The surface this binder covered on N-acyl-D-glucosamine 2-epimerase, from an uncultured bacterium, was mostly helical. A nonpolar strip ran through the target's F4, L8, I12 and W16, with R51, W54 and R61 alongside and a loop around I32 at one end. The starting design, a 63-residue minibinder, lay across it mainly with its third helix. All structures and binding effects here were computed, and it would take experiments to confirm them.

Target sequence: MEGFKKELEDNILSFWIDKMQDNTYGGFYGQIDGNDVLHPEANKGAILNARILWTFSSAYRILKNPEYLAMARRAYDYIVTYFIDKEYGGVYWELDCKGNPVNTKKQTYVQGFMLYGFSEFYRATGEEQALNLAKDFFYLIEKCHDDILGGYLEAYTRDWKPIEDMRLSDKDANEKKQ

Starting binder: MEELTPRDVYRRMREAGGGDPEVFAELLEELKEQVSEEDHELVETFLYAILMEFDNGNFFQFR

The two are predicted to dock like this:
Amino acid sequence: MEGFKKELEDNILSFWIDKMQDNTYGGFYGQIDGNDVLHPEANKGAILNARILWTFSSAYRILKNPEYLAMARRAYDYIVTYFIDKEYGGVYWELDCKGNPVNTKKQTYVQGFMLYGFSEFYRATGEEQALNLAKDFFYLIEKCHDDILGGYLEAYTRDWKPIEDMRLSDKDANEKKQ
Amino acid sequence: MEELTPRDVYRRMREAGGGDPEVFAELLEELKEQVSEEDHELVETFLYAILMEFDNGNFFQFR
């Protein structure tokens, strides 16, 4: 038990606080590679940002360290400002390091990560805006599950039109299984 | 079963490619069995934090 808390606080969260904040363009850096080499120009992904939001929100709620709340809020603000598509709703798949959308596709499971992250931020802070955003993501996911094929291979254009791949290939078969 | 250490969790997540929801769920259940109920949220937070490490450079689209 004590080993897990120590690893979380002293190894993982401490590293993100100290090394991964992007003080040039906001939010958190998109990549540090397997050799601990930082890539400040790397694109920023929606999945990672949702996990940062969730993890630091939960850590604050459990451990009460105000630095964790500050990191959760940093992720929250960045997602709201840059990842959320203010015209069509939902979040973009990927931004460049400056926060410009470079892949605007909408993935249903990514919206689920955002639902989970904003819900946890609401649990940590009580802020109504976070709850309203979580409800928006929940509604988006509910619309995606009206598809005949269910929740698998649910990729959409920026304006929420299905992206279908009818081609036969090993890649297409693997995507269907997810 | 033997008790999981942080190193065991890292190894299991790495062997699964770091994004497998079934491996995450299995690890969470195993960790919950070895800690008291009051620590269930802490071990869940620890598992989710490991996913940040994997998303950050080991096997997701940003590598």

From what the model said, the binder substitutions E41→D, E53→S, D55→N and Q61→V likely enhanced binding. The shorter D41 kept a salt bridge to target R61 but lost one to R123, while S53 still hydrogen-bonded to target W16. N55 gave up a salt bridge with target R51, and V61, in the tail, gained contact with target I12. That nonpolar contact may have helped, though no substitution was tested alone. All four were carried forward in the best design so far.

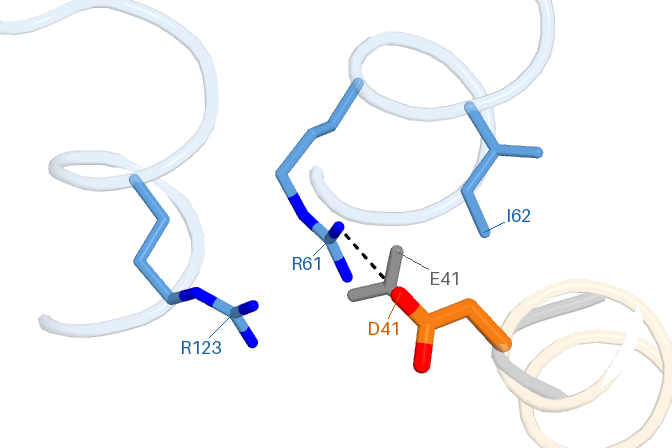
Binder E41→D near target R61, I62 and R123, with the old side chain in gray, the new one in orange and target residues in blue. Throughout, dashed lines are the polar contacts of just the one model drawn; only those that persist from model to model count as bonds in the text.

The variant with A49→F, S53→F, N56→S and F60→E showed far poorer predicted binding. On the third helix, A49 had touched only target I12, whereas F49 reached L8, L13, W16, T55 and F56 as well. The ring may have crowded the helix, since binder T45 lost contact with target L8 and A59. F53 and S56 also gave up hydrogen bonds to target W16 and G30, respectively, and E60 left target F15.

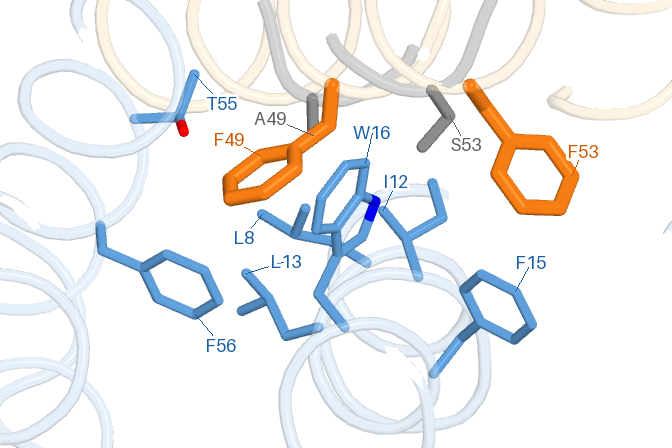
Binder A49→F and S53→F with target L8, I12, L13, F15, W16, T55 and F56.

With L42→M, F46→H and L51→I, predicted affinity went down. Binder F46 had rested on target F4, E7, L8 and I12, and the more polar histidine, plausibly a poorer match for this greasy patch, no longer reached I12. M42 traded target I62 for M1, and I51 stayed against target R51. Binder Y10 also lost its hydrogen bond to target E7.

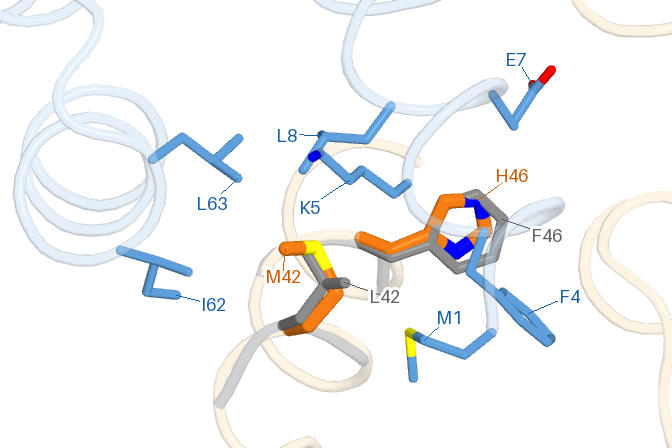
Binder L42→M and F46→H with target M1, F4, K5, E7, L8, I62 and L63.

According to the model, Y10→L and F60→Y likely made little difference to binding, and they were not kept. Leucine, on the first helix, could not reproduce the hydrogen bond to target E7, and Y60 slipped off target F15. Either those contacts were dispensable or new ones, from binder V9 to target F4 and binder F62 to target E7, compensated.

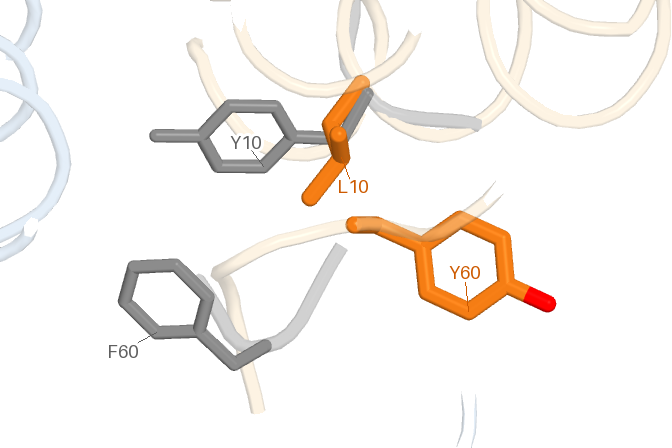
Binder Y10→L and F60→Y, with the old binder laid onto the new pose and no target residue near enough to draw.

The L4→H, L31→A and E44→D variant showed much weaker predicted binding. Binder position 4 only grazed the target with either residue. The other two substitutions shortened side chains: A31, on the second helix, no longer reached target F4, and D44 hardly met target W54. Uncovering those two aromatic rings may have been the cost.

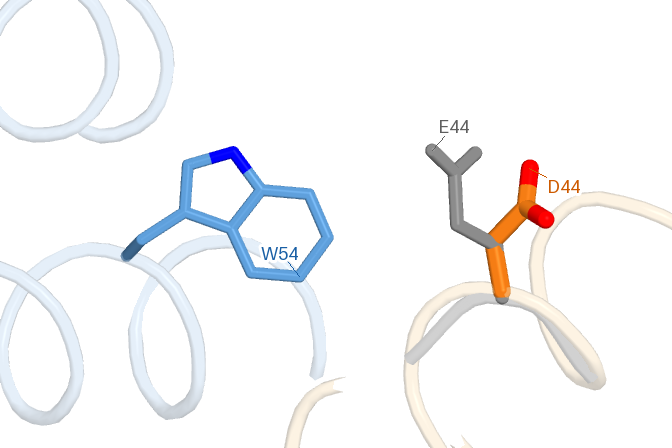
Binder E44→D beside target W54.

Predicted affinity fell sharply with L42→R and S53→R. Binder L42 had nestled against target K5, I62 and L63, while arginine touched M1 and I62, bringing a charge to a largely nonpolar spot. R53 swapped the hydrogen bond to target W16 for a salt bridge with D36, which apparently did not offset the losses.

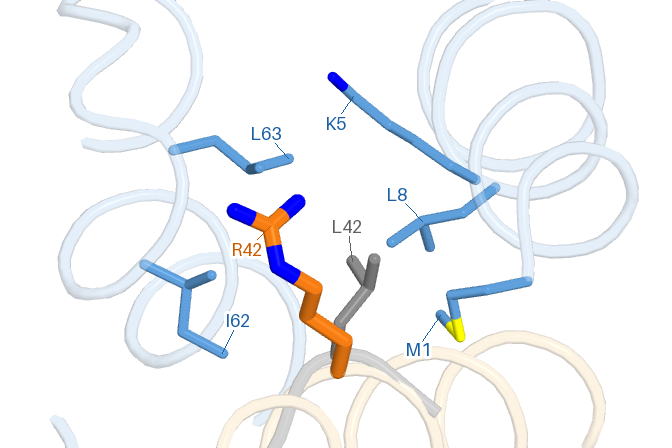
Binder L42→R with target M1, K5, L8, I62 and L63.

The model suggested that T5→H, P6→N, V9→Y and D41→Y greatly diminished binding. Y41 replaced the salt bridge to target R61 with hydrogen bonds to R61 and E120, and spread over W54, S58 and I62. At the start of the first helix, however, N6 lost proline's contacts with target F4 and E7, while H5 and Y9 offered little. Losing the proline or the charge pair may have outweighed the broader footprint.

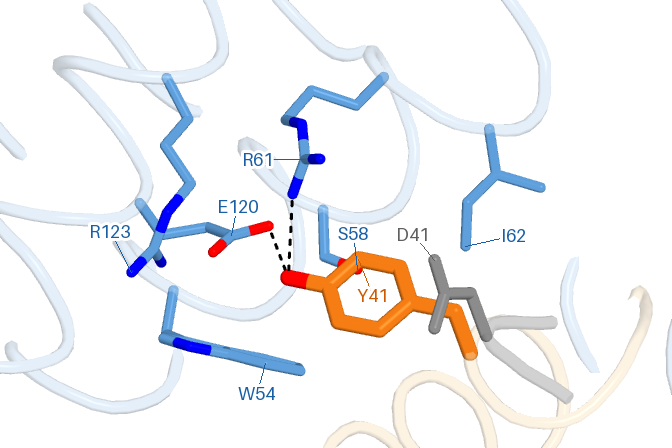
Binder D41→Y with target W54, S58, R61, I62, E120 and R123.

The variant carrying Y48→R, G57→E and R63→M showed essentially unchanged predicted binding and was set aside. R48 lay against target W54 as tyrosine had, something a long, flat-tipped arginine can do well. E57 lost a backbone hydrogen bond to target G34, M63 lost a salt bridge to target D36, and binder S53 let go of target W16. A new backbone hydrogen bond from binder L51 to target R51 may have partly compensated.

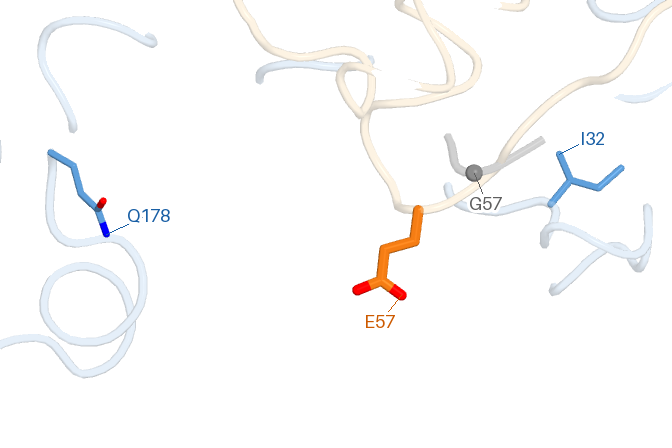
Binder G57→E near target I32 and Q178.

For F46→L, A49→V, F60→Y and V61→A, predicted affinity dropped steeply. The model could not place this binder reliably, so its new contacts were unknown. Binder F46, A49 and V61 had all touched target I12, and F60 had touched F15, so reshaping them together may have spoiled the fit along the nonpolar strip.

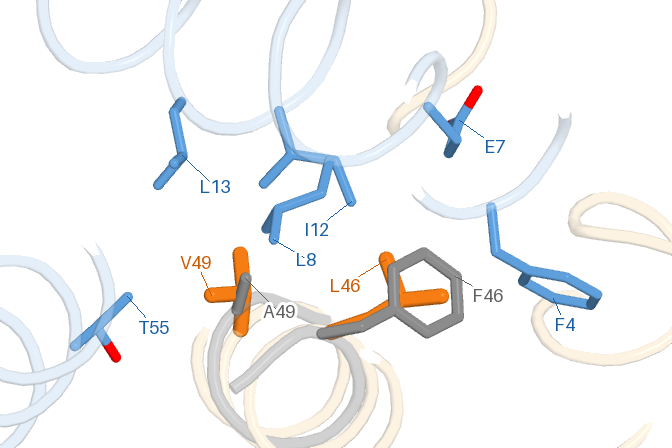
Binder F46→L and A49→V with target F4, E7, L8, I12, L13 and T55.

By the model's estimate, N56→A and N58→R likely strengthened binding. At the end of the third helix, N56 had hydrogen-bonded to the backbone of target G30. Alanine instead tucked against target W16 and L48, with a backbone hydrogen bond to I32. In the tail, N58 had simply touched target I32, whereas arginine hydrogen-bonded to N11, lay on F15 and formed a salt bridge with D36. Its long chain and charged tip seemed well suited to that mixed surface. Both were carried forward in the new best design so far.

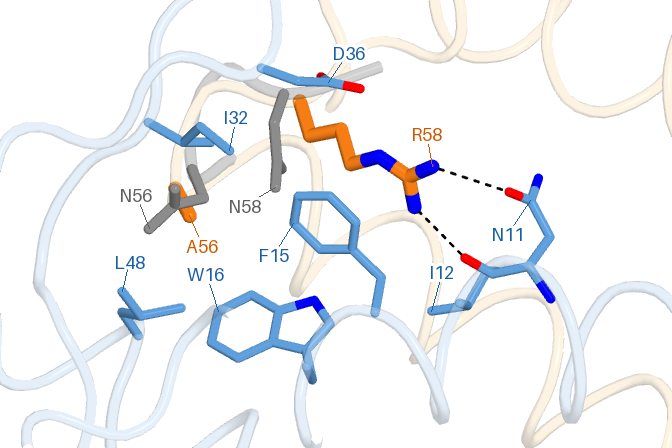
Binder N56→A and N58→R with target N11, I12, F15, W16, I32, D36 and L48.

The G19→T, I50→V and R63→Q variant showed better predicted binding. Binder R63 had by then only brushed target N35, while glutamine hydrogen-bonded to target N11, one amide meeting another. Nearby, binder F62 settled against target N35. T19 and V50 made only glancing contact with target R51 and I12, so the tail offered the most visible explanation, though not a proven one. All three joined the best design so far.

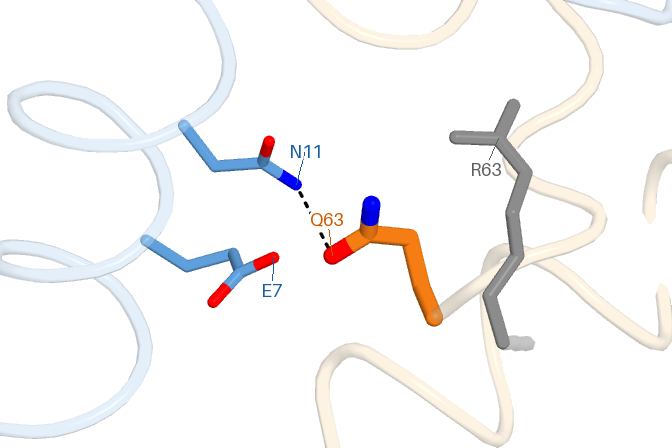
Binder R63→Q near target E7 and N11, with the old binder laid onto the new pose.

Predicted affinity declined with V9→H, L31→S, F46→H and R58→Y. Y58 still lay on target F15 but lost arginine's hydrogen bonds to N11 and its salt bridge to D36, a plausible source of the decline. S31 left target F4, while H9 gained contact with it. H46 kept all of phenylalanine's neighbors this time, so any cost there may have come from polarity more than reach.

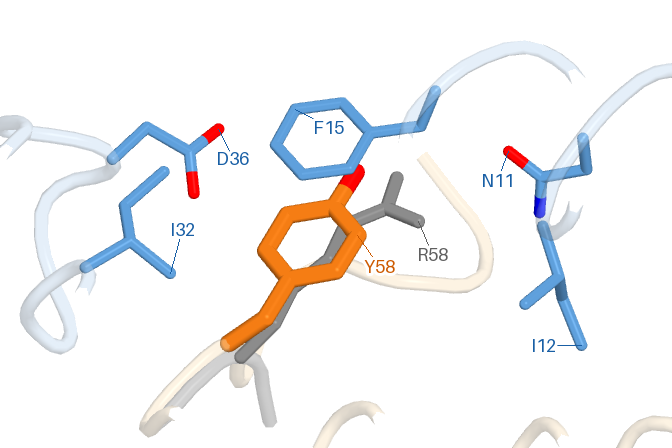
Binder R58→Y with target N11, I12, F15, I32 and D36.

In the model's view, Y48→D and A56→F likely weakened binding a great deal. D48 stayed on target W54 and added a salt bridge to R51 and a hydrogen bond to T55. F56, however, lost alanine's backbone hydrogen bond to target I32, and binder N55 came away from target L48 and R51. The bulky ring may have pushed the helix end out of place, though the aspartate could share the blame.

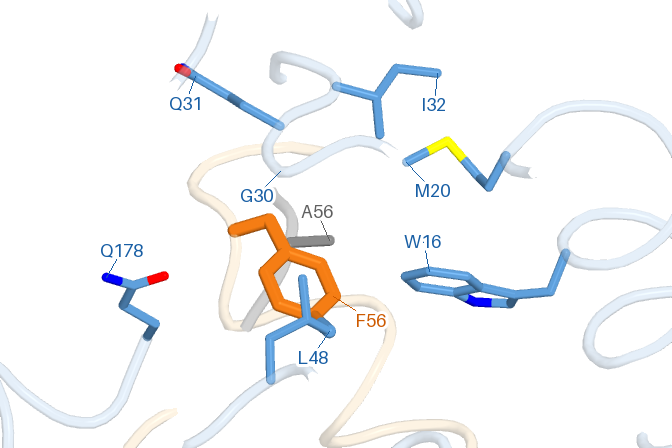
Binder A56→F with target W16, M20, G30, Q31, I32, L48 and Q178.

The variant with L4→K, T5→A, E44→D and A49→R showed far poorer predicted binding, and no dependable pose emerged. Binder L4 and T5 had only skimmed target F4, and E44 had leaned on target W54. A49 had faced target I12, where a large charged side chain would probably be hard to accommodate.

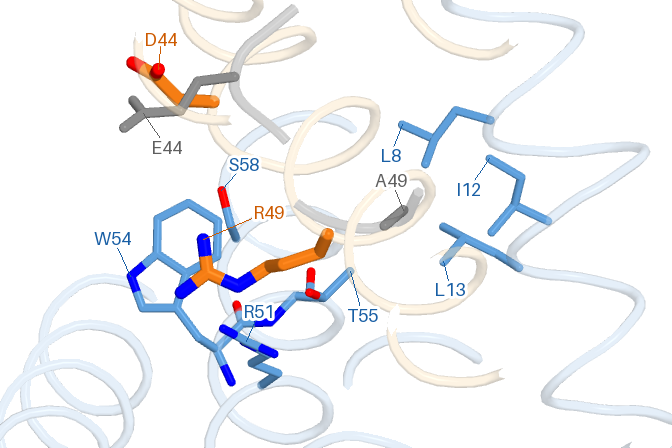
Binder A49→R and E44→D, laid onto the earlier design's pose, with target L8, I12, L13, R51, W54, T55 and S58.

With E33→R, L51→V and F62→A, predicted affinity stayed about level, and the substitutions were not kept. Binder position 33 remained away from the target, V51 still met target R51, and A62 lost target N35. The tail appeared adaptable: binder R58 and Q63 each lost a hydrogen bond to target N11, while binder G57 and F59 found target G34 and I12.

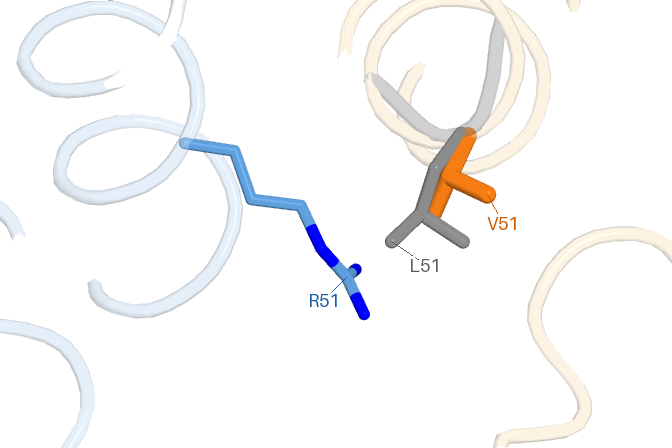
Binder L51→V beside target R51.

The best design overall combined G19→T, E41→D, I50→V, E53→S, D55→N, N56→A, N58→R, Q61→V and R63→Q. Its predicted binding was far better than that of the start, and its interface was modelled with confidence.

Final binder: MEELTPRDVYRRMREAGGTDPEVFAELLEELKEQVSEEDHDLVETFLYAVLMSFNAGRFFVFQ

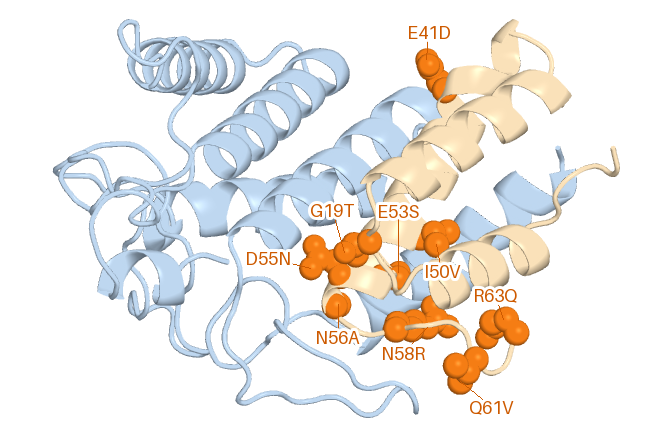
The final complex, with the target in pale blue, the binder in pale orange and side chains that differ from the start as orange spheres.

Because substitutions always came in groups, the lessons for single positions remained inferences. The predictions favored a closely fitted third helix, with nonpolar binder L42 near target M1 and K5, F46 on target F4, L8 and I12, and small alanines at 49 and 56, facing target I12 and W16. Binder P6 and L31 helped cover target F4, and E44 reached target W54. Binder T45 and M52, never varied, sat against target S58 and W16, respectively.

Around that core, the predictions favored polar partners: an acid at binder position 41 for target R61, a small serine at 53 for target W16, arginine at 58 for target N11, F15 and D36, and glutamine at 63 for target N11. They disfavored variants with larger side chains at 49, a ring at 56, phenylalanine or arginine at 53, a charge at 42, a replacement for F46, or shorter side chains at 31 and 44, even when those variants gained contacts.